The binder covers a patch of the target made up of a few strands, the loops around them and one side of a helix. The target is a PF13711 domain protein from Selenomonas, possibly a single domain of it, and the binder is an 87-residue minibinder that meets it with helices 1 and 3. Nothing here has been assayed: the structures and all effects on binding are model predictions.

Target sequence: MVKSLPTWGELFGYRLFFWSNENDEPVHIHVCKGVPTPNATKIWIPPTGNPIVAHNHSGIPTKDLNRLLKGIAANKESIVYSWYQHFGRL

Starting binder: MSYSPRAFREYVDAAQFQASELEATLEEEMRDPKNRPKARKLKREVREIKRKLRKLRARAGSPSKDDFRELERLSQELWEIMDRFDR

In silico complex, binder last:
Amino acid sequence: MVKSLPTWGELFGYRLFFWSNENDEPVHIHVCKGVPTPNATKIWIPPTGNPIVAHNHSGIPTKDLNRLLKGIAANKESIVYSWYQHFGRL
Amino acid sequence: MSYSPRAFREYVDAAQFQASELEATLEEEMRDPKNRPKARKLKREVREIKRKLRKLRARAGSPSKDDFRELERLSQELWEIMDRFDR
Repeated sequence: MVKSLPTWGELFGYRLFFWSNENDEPVHIHVCKGVPTPNATKIWIPPTGNPIVAHNHSGIPTKDLNRLLKGIAANKESIVYSWYQHFGRL
Repeated sequence: MSYSPRAFREYVDAAQFQASELEATLEEEMRDPKNRPKARKLKREVREIKRKLRKLRARAGSPSKDDFRELERLSQELWEIMDRFDR
């Protein structure tokens, strides 16, 4: 039985979500189209400044990735709030 | 920890990756004569950012608060180039 992944939402047809066991890492979010896979694109969300692409192993096209970065930046507070709801404290 | 030397290293590595991807994209855009002058200028800006990121990476063992602010500034510069490119 697969537990539902903590999902923040969707942007431009991509699912934005967290893996449930990502403790000890800086705040980040994964992005996928369709079913999440282990190579889902990973984006750091620093405490200050804009999101930074950690890797794009799932190969999201550059134009889509740039749109996603802008969307993540625009939703940063909501995304960071969701992160701490799932993984606890600052 | 979000402000740790580990976090600093991860962020610099990510910024270097992002800069390299953007540089490759700009190289492809230079094939179109209409886009070439803008892409060439932006590529030069990205290469300068990459040089500065290499300097920051060398300091990742003991990053200062100023190093974090410089990283934020460089990441913002990459962001602005990306935004101009999408037009």

Each mutant carries swaps in the binder and is compared with the working design, the best so far, which at first is the starting binder.

With E72D and D83G, both in helix 3, computed binding goes down. Asp72 keeps the hydrogen bond to the target's Thr48, but the shorter side chain no longer lies against Thr48 and Gly49. Gly83 gives up the salt bridge to target Lys70. Either loss could be responsible.

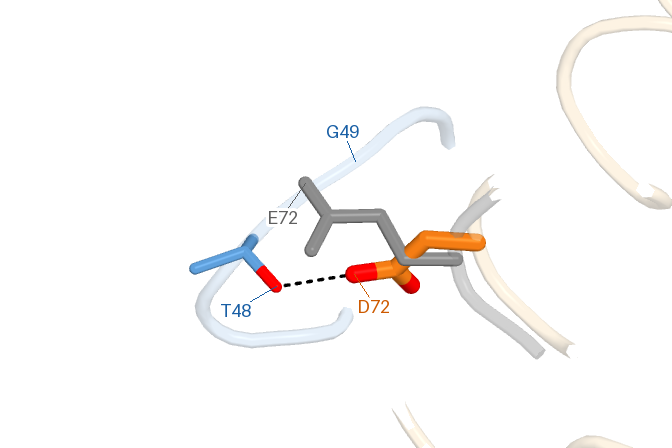
E72D beside target Thr48 and Gly49, with the old side chain gray, the new one orange and target residues blue, as in all the close-ups. Throughout, dashed lines are the polar contacts of just the one model drawn; the description keeps to bonds found in a majority of the models.

Y11N and T25L, in helix 1, are predicted to diminish binding sharply, and the model cannot place the binder reliably. Binder Thr25 only grazed target Thr62, whereas Tyr11 spanned the target's Pro26, Trp44, Pro46 and Ile52. A small amide could hardly cover that nonpolar patch, making Y11N the likelier cause.

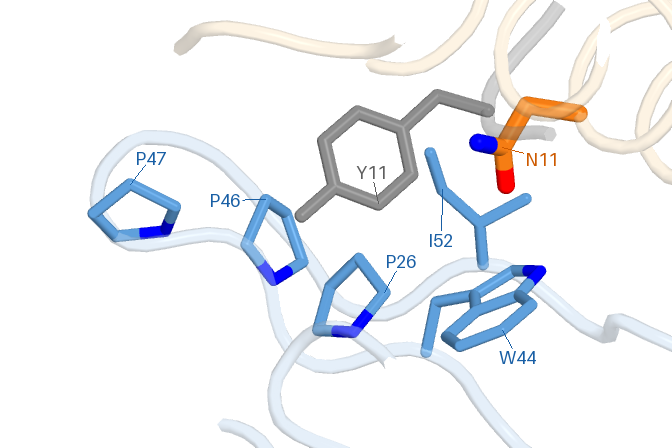
Y11N with target Pro26, Trp44, Pro46, Pro47 and Ile52.

The helix 1 pair A14E and Q18N is strongly disfavored by the calculation, leaving the pose uncertain. Binder Ala14 rested on target Ile52, a poor neighbor for a long, charged side chain. Gln18 hydrogen-bonded to the backbone of target Val53, which asparagine may be too short to reach.

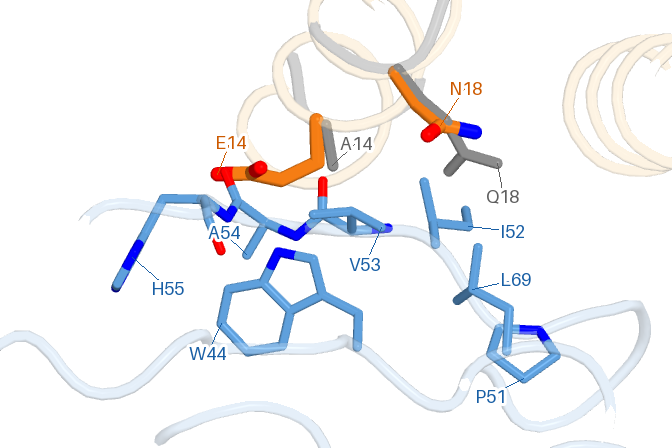
A14E and Q18N, overlaid on the earlier design's pose, near target Ile52 and Val53.

Under Q76L and M82T, in helix 3, the modelled interface deteriorates badly, and no dependable pose emerges. Leucine cannot make the hydrogen bond from Gln76 to target Asn50, and threonine lacks the reach that probably let Met82 lie against target Asn66 and Leu69.

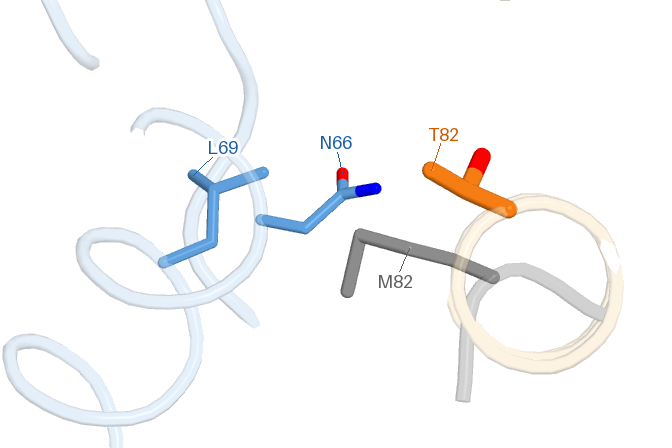
M82T with target Asn66 and Leu69.

E10N with Q18L sends computed binding far down, again without a trustworthy pose. Asparagine offers less aliphatic surface than Glu10 laid against target Trp44, and a leucine side chain at 18 cannot bond to the target's Val53 backbone. Their shares of the loss are unknown.

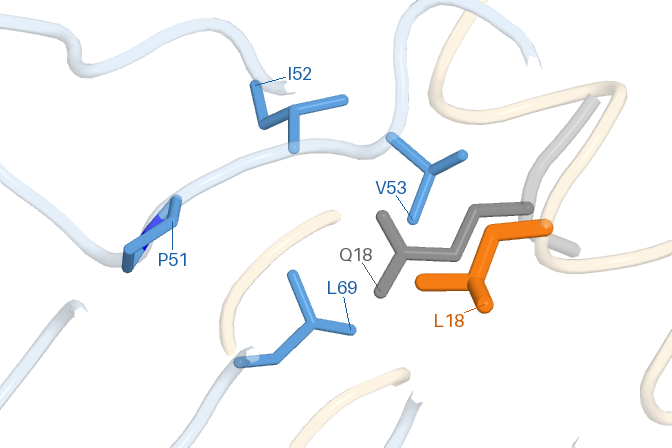
Q18L among target Pro51, Ile52, Val53 and Leu69.

F17Y, Q18M and Q76N leave computed binding about level. In helix 1, Tyr17 stays on the target's Val53 and His55 and now bonds to the Asn56 backbone. Met18 trades its hydrogen bond for packing across target Ile52 and Val53, so that bond appears dispensable, at least in this company. Asn76 still bonds to target Asn50. The working design is unchanged.

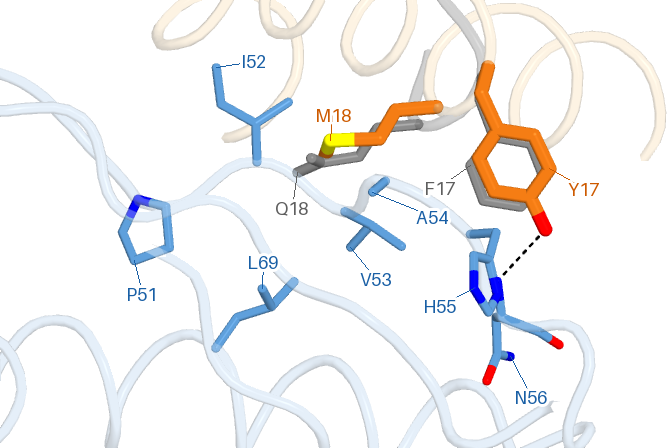
F17Y and Q18M along target residues Pro51 to Asn56, with Leu69.

For Y11V, W79P and M82V, the modelled interface deteriorates severely and the binder's placement becomes unclear. Valines replace the ring on the target's Trp44 patch and the long side chain at target Asn66. Proline removes an indole that stretched from target Asn50 to Ala73, and may also distort helix 3.

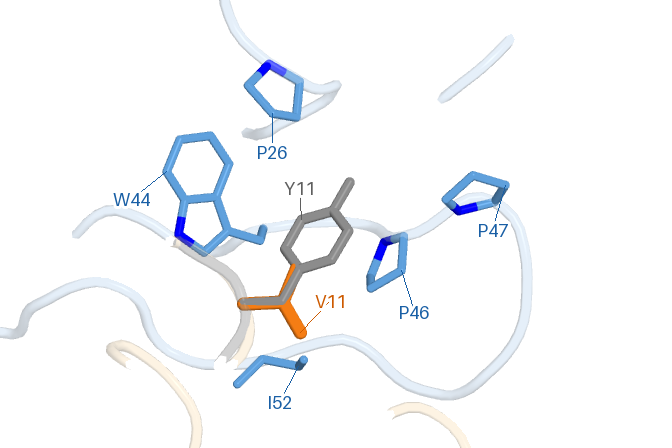
Y11V, overlaid on the earlier design's pose, with target Pro26, Trp44, Pro46, Pro47 and Ile52.

A14M and Q76Y are predicted to diminish binding greatly, with no pose the model trusts. Both add bulk where the binder already touches the target, at Ile52 and Asn50 respectively. Since glutamate at 14 also came with a large drop, space there may be tight.

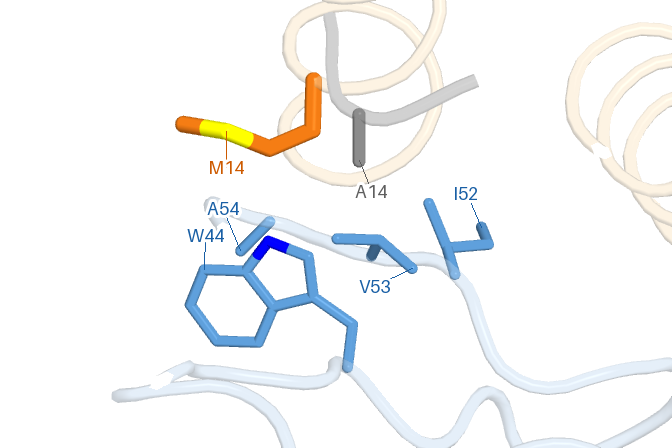
A14M with target Trp44, Ile52, Val53 and Ala54.

The calculation is roughly indifferent to D83I and D86Y, near the end of helix 3, and they are not kept. Ile83 replaces the salt bridge with packing against target Lys70, while Tyr86 exchanges a hydrogen bond for contact with target Thr62 and Asn66. Binder Arg6 also meets target Glu25, and Glu72 bonds to the target's Gly49 backbone. Nonpolar contact can apparently substitute for polar contact here.

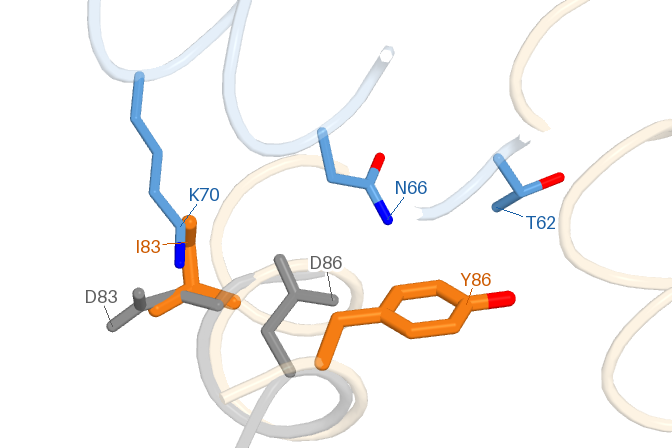
D86Y and D83I with target Thr62, Asn66 and Lys70.

Computed binding goes down with A15W and W79Y. In helix 1, Trp15 covers target Asn50, Pro51 and Ile52, where alanine hardly made contact. Tyr79 bonds to the target's Pro51 backbone but no longer reaches Lys70 or Ala73. Binder Phe17 also loses target His55 and Asn56, so the added bulk may shift helix 1.

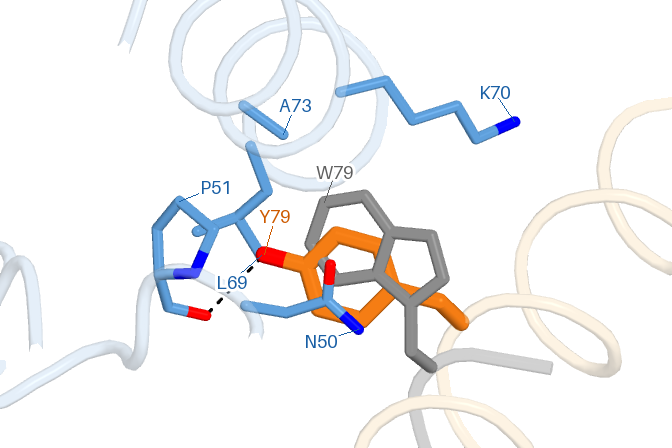
W79Y with target Asn50, Pro51, Leu69, Lys70 and Ala73.

With E10L and D86E, the modelled interface improves greatly. Leu10 touches the target's Pro26 as well as Trp44, plausibly suiting those rings better than a charged residue does. Glu86 retains the hydrogen bond to target Asn66, and binder Arg6 gains one to the target's Asn23 backbone. Neither swap is tested alone, and both enter the working design.

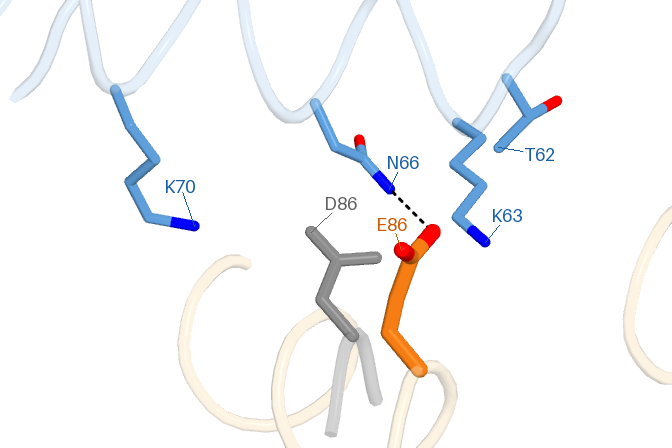
D86E with target Thr62, Lys63, Asn66 and Lys70.

Y3K, S75T and M82R are heavily disfavored by the calculation, which finds no reliable pose. Tyr3, in the binder's opening loop, had rested on target Pro47, and Ser75 in helix 3 just brushed target Asn50 and Ile52. Arginine at 82 would bring a positive charge to the target's Asn66, near Lys63 and Lys70, though any of these swaps could be at fault.

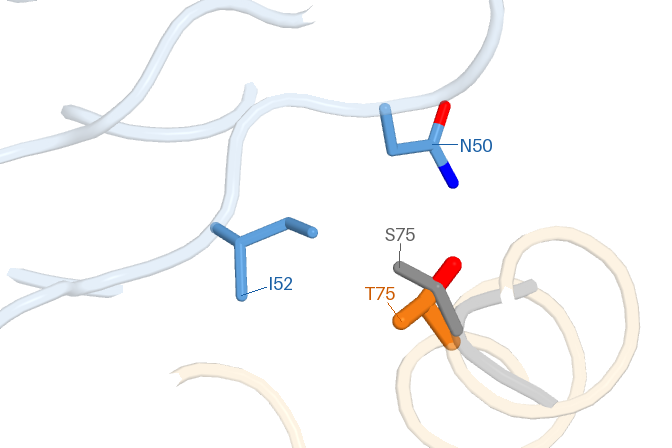
S75T, overlaid on the earlier design's pose, with target Asn50 and Ile52.

L10F and S75P take computed binding steeply down. Phe10 touches the same target residues as leucine, Pro26 and Trp44, and Pro75 sits against target Ile52. These contacts do not explain the drop; proline may be straining helix 3.

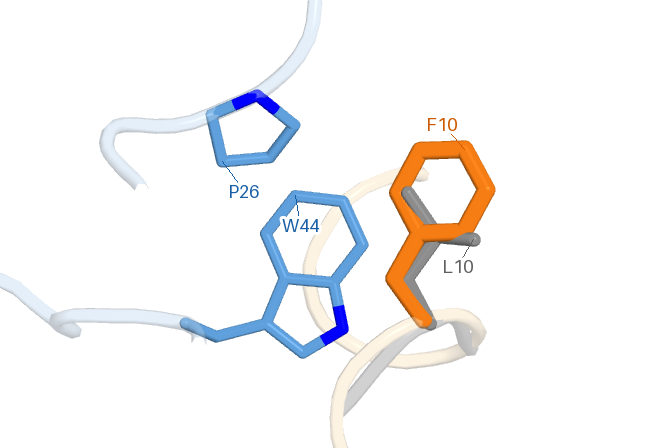
L10F with target Pro26 and Trp44.

A14G, F17T and W79L are predicted to boost binding. Each shrinks a side chain: Gly14 and Thr17 only skim the target's strand around Ala54, and Leu79 keeps target Asn50 and Leu69. Binder Leu10 gains a backbone hydrogen bond with target Trp44 and Glu21 bonds to target Asn56, although Glu86 loses its bond to target Asn66. Less bulk may let helix 1 settle closer. The swaps are all carried forward.

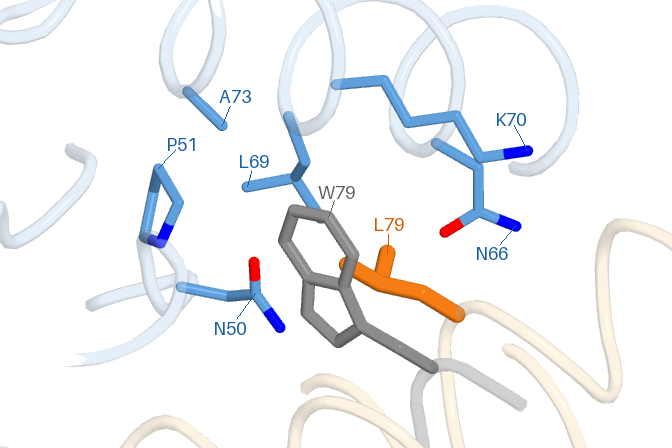
W79L with target Asn50, Pro51, Asn66, Leu69, Lys70 and Ala73.

The modelled interface deteriorates with L10F and E72Q, though both positions keep their contacts. Binder Glu21 loses its bond to target Asn56, while Ser75 and Glu86 gain bonds to target Asn50 and Asn66. The contacts give no clear reason, but both mutants with Phe10 fall behind, hinting that leucine fits better.

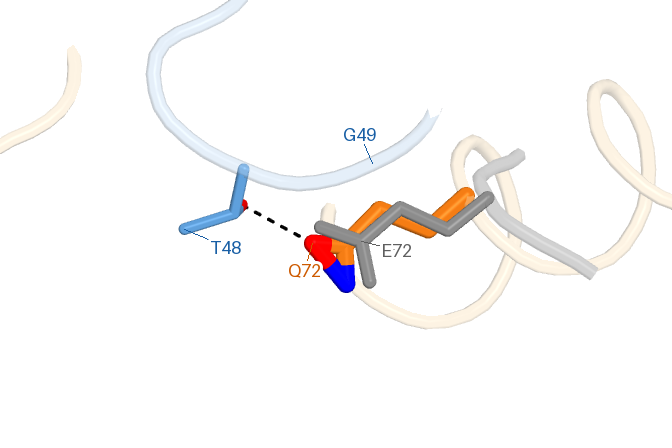
E72Q with target Thr48 and Gly49.

A15S and E21I, in helix 1, are favored by the calculation and join the working design. Ser15, like alanine, scarcely touches the target. Ile21 gives up the hydrogen bond to target Asn56 and instead meets target Leu65, a nonpolar pairing that may account for the gain. Binder Glu86 also recovers its bond to target Asn66.

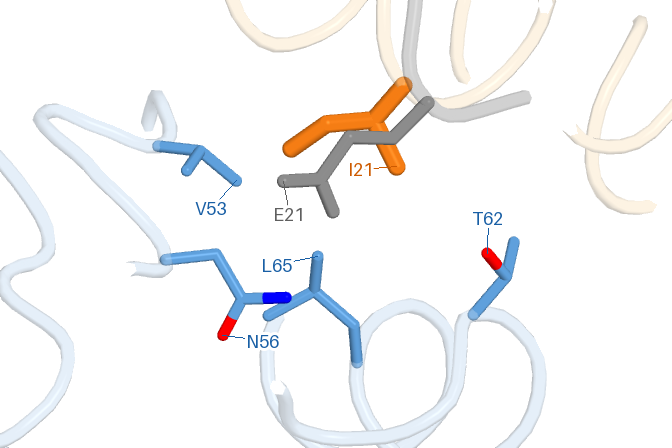
E21I with target Val53, Asn56, Thr62 and Leu65.

M1Q and S15V make little difference to computed binding and are not adopted. Gln1, in the opening loop, grazes target Pro47 and Thr48. Val15 makes firmer contact with target Ile52, but binder Leu79 loses target Leu69, perhaps cancelling any benefit.

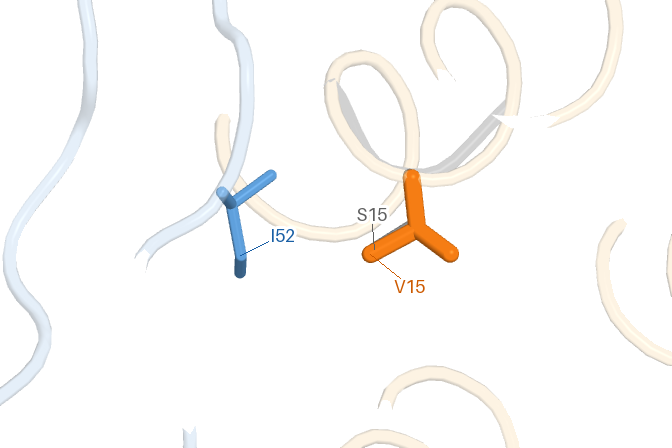
S15V beside target Ile52.

The best design overall carries E10L, A14G, A15S, F17T, E21I, W79L and D86E. It is predicted to bind far better than the starting binder, and its interface is modelled with confidence.

Final binder: MSYSPRAFRLYVDGSQTQASILEATLEEEMRDPKNRPKARKLKREVREIKRKLRKLRARAGSPSKDDFRELERLSQELLEIMDRFER

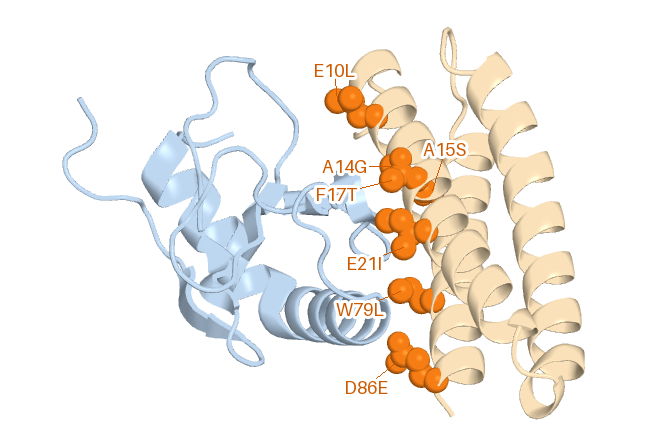
The final complex, with the target pale blue, the binder pale orange and side chains that differ from the start as orange spheres.

Because the swaps come in groups, preferences at single positions are inferences. On helix 1, the predictions favor nonpolar cover for the target's Pro26 and Trp44 patch, from leucine at 10 and tyrosine at 11, and isoleucine at 21 against target Leu65. Facing the target's strand, they favor small residues at 14, 15 and 17, with a long, unbranched side chain at 18, glutamine or methionine, on Val53. Binder Arg6 and Thr25 add hydrogen bonds at either end, to the backbone of target Asn23 and Asp24 and to target Thr62.

On helix 3, they favor glutamate at 72 for target Thr48, an amide at 76 for Asn50, leucine at 79 for Asn50 and Leu69, and methionine at 82 for Asn66. Binder Asp83 and Glu86 engage the target's Asn66, Lys70 and Lys63, though isoleucine at 83 with tyrosine at 86 is tolerated. The predictions argue against proline in helix 3, large side chains at 14, 15 or 76, phenylalanine at 10, and shrinking Tyr11 or replacing Met82.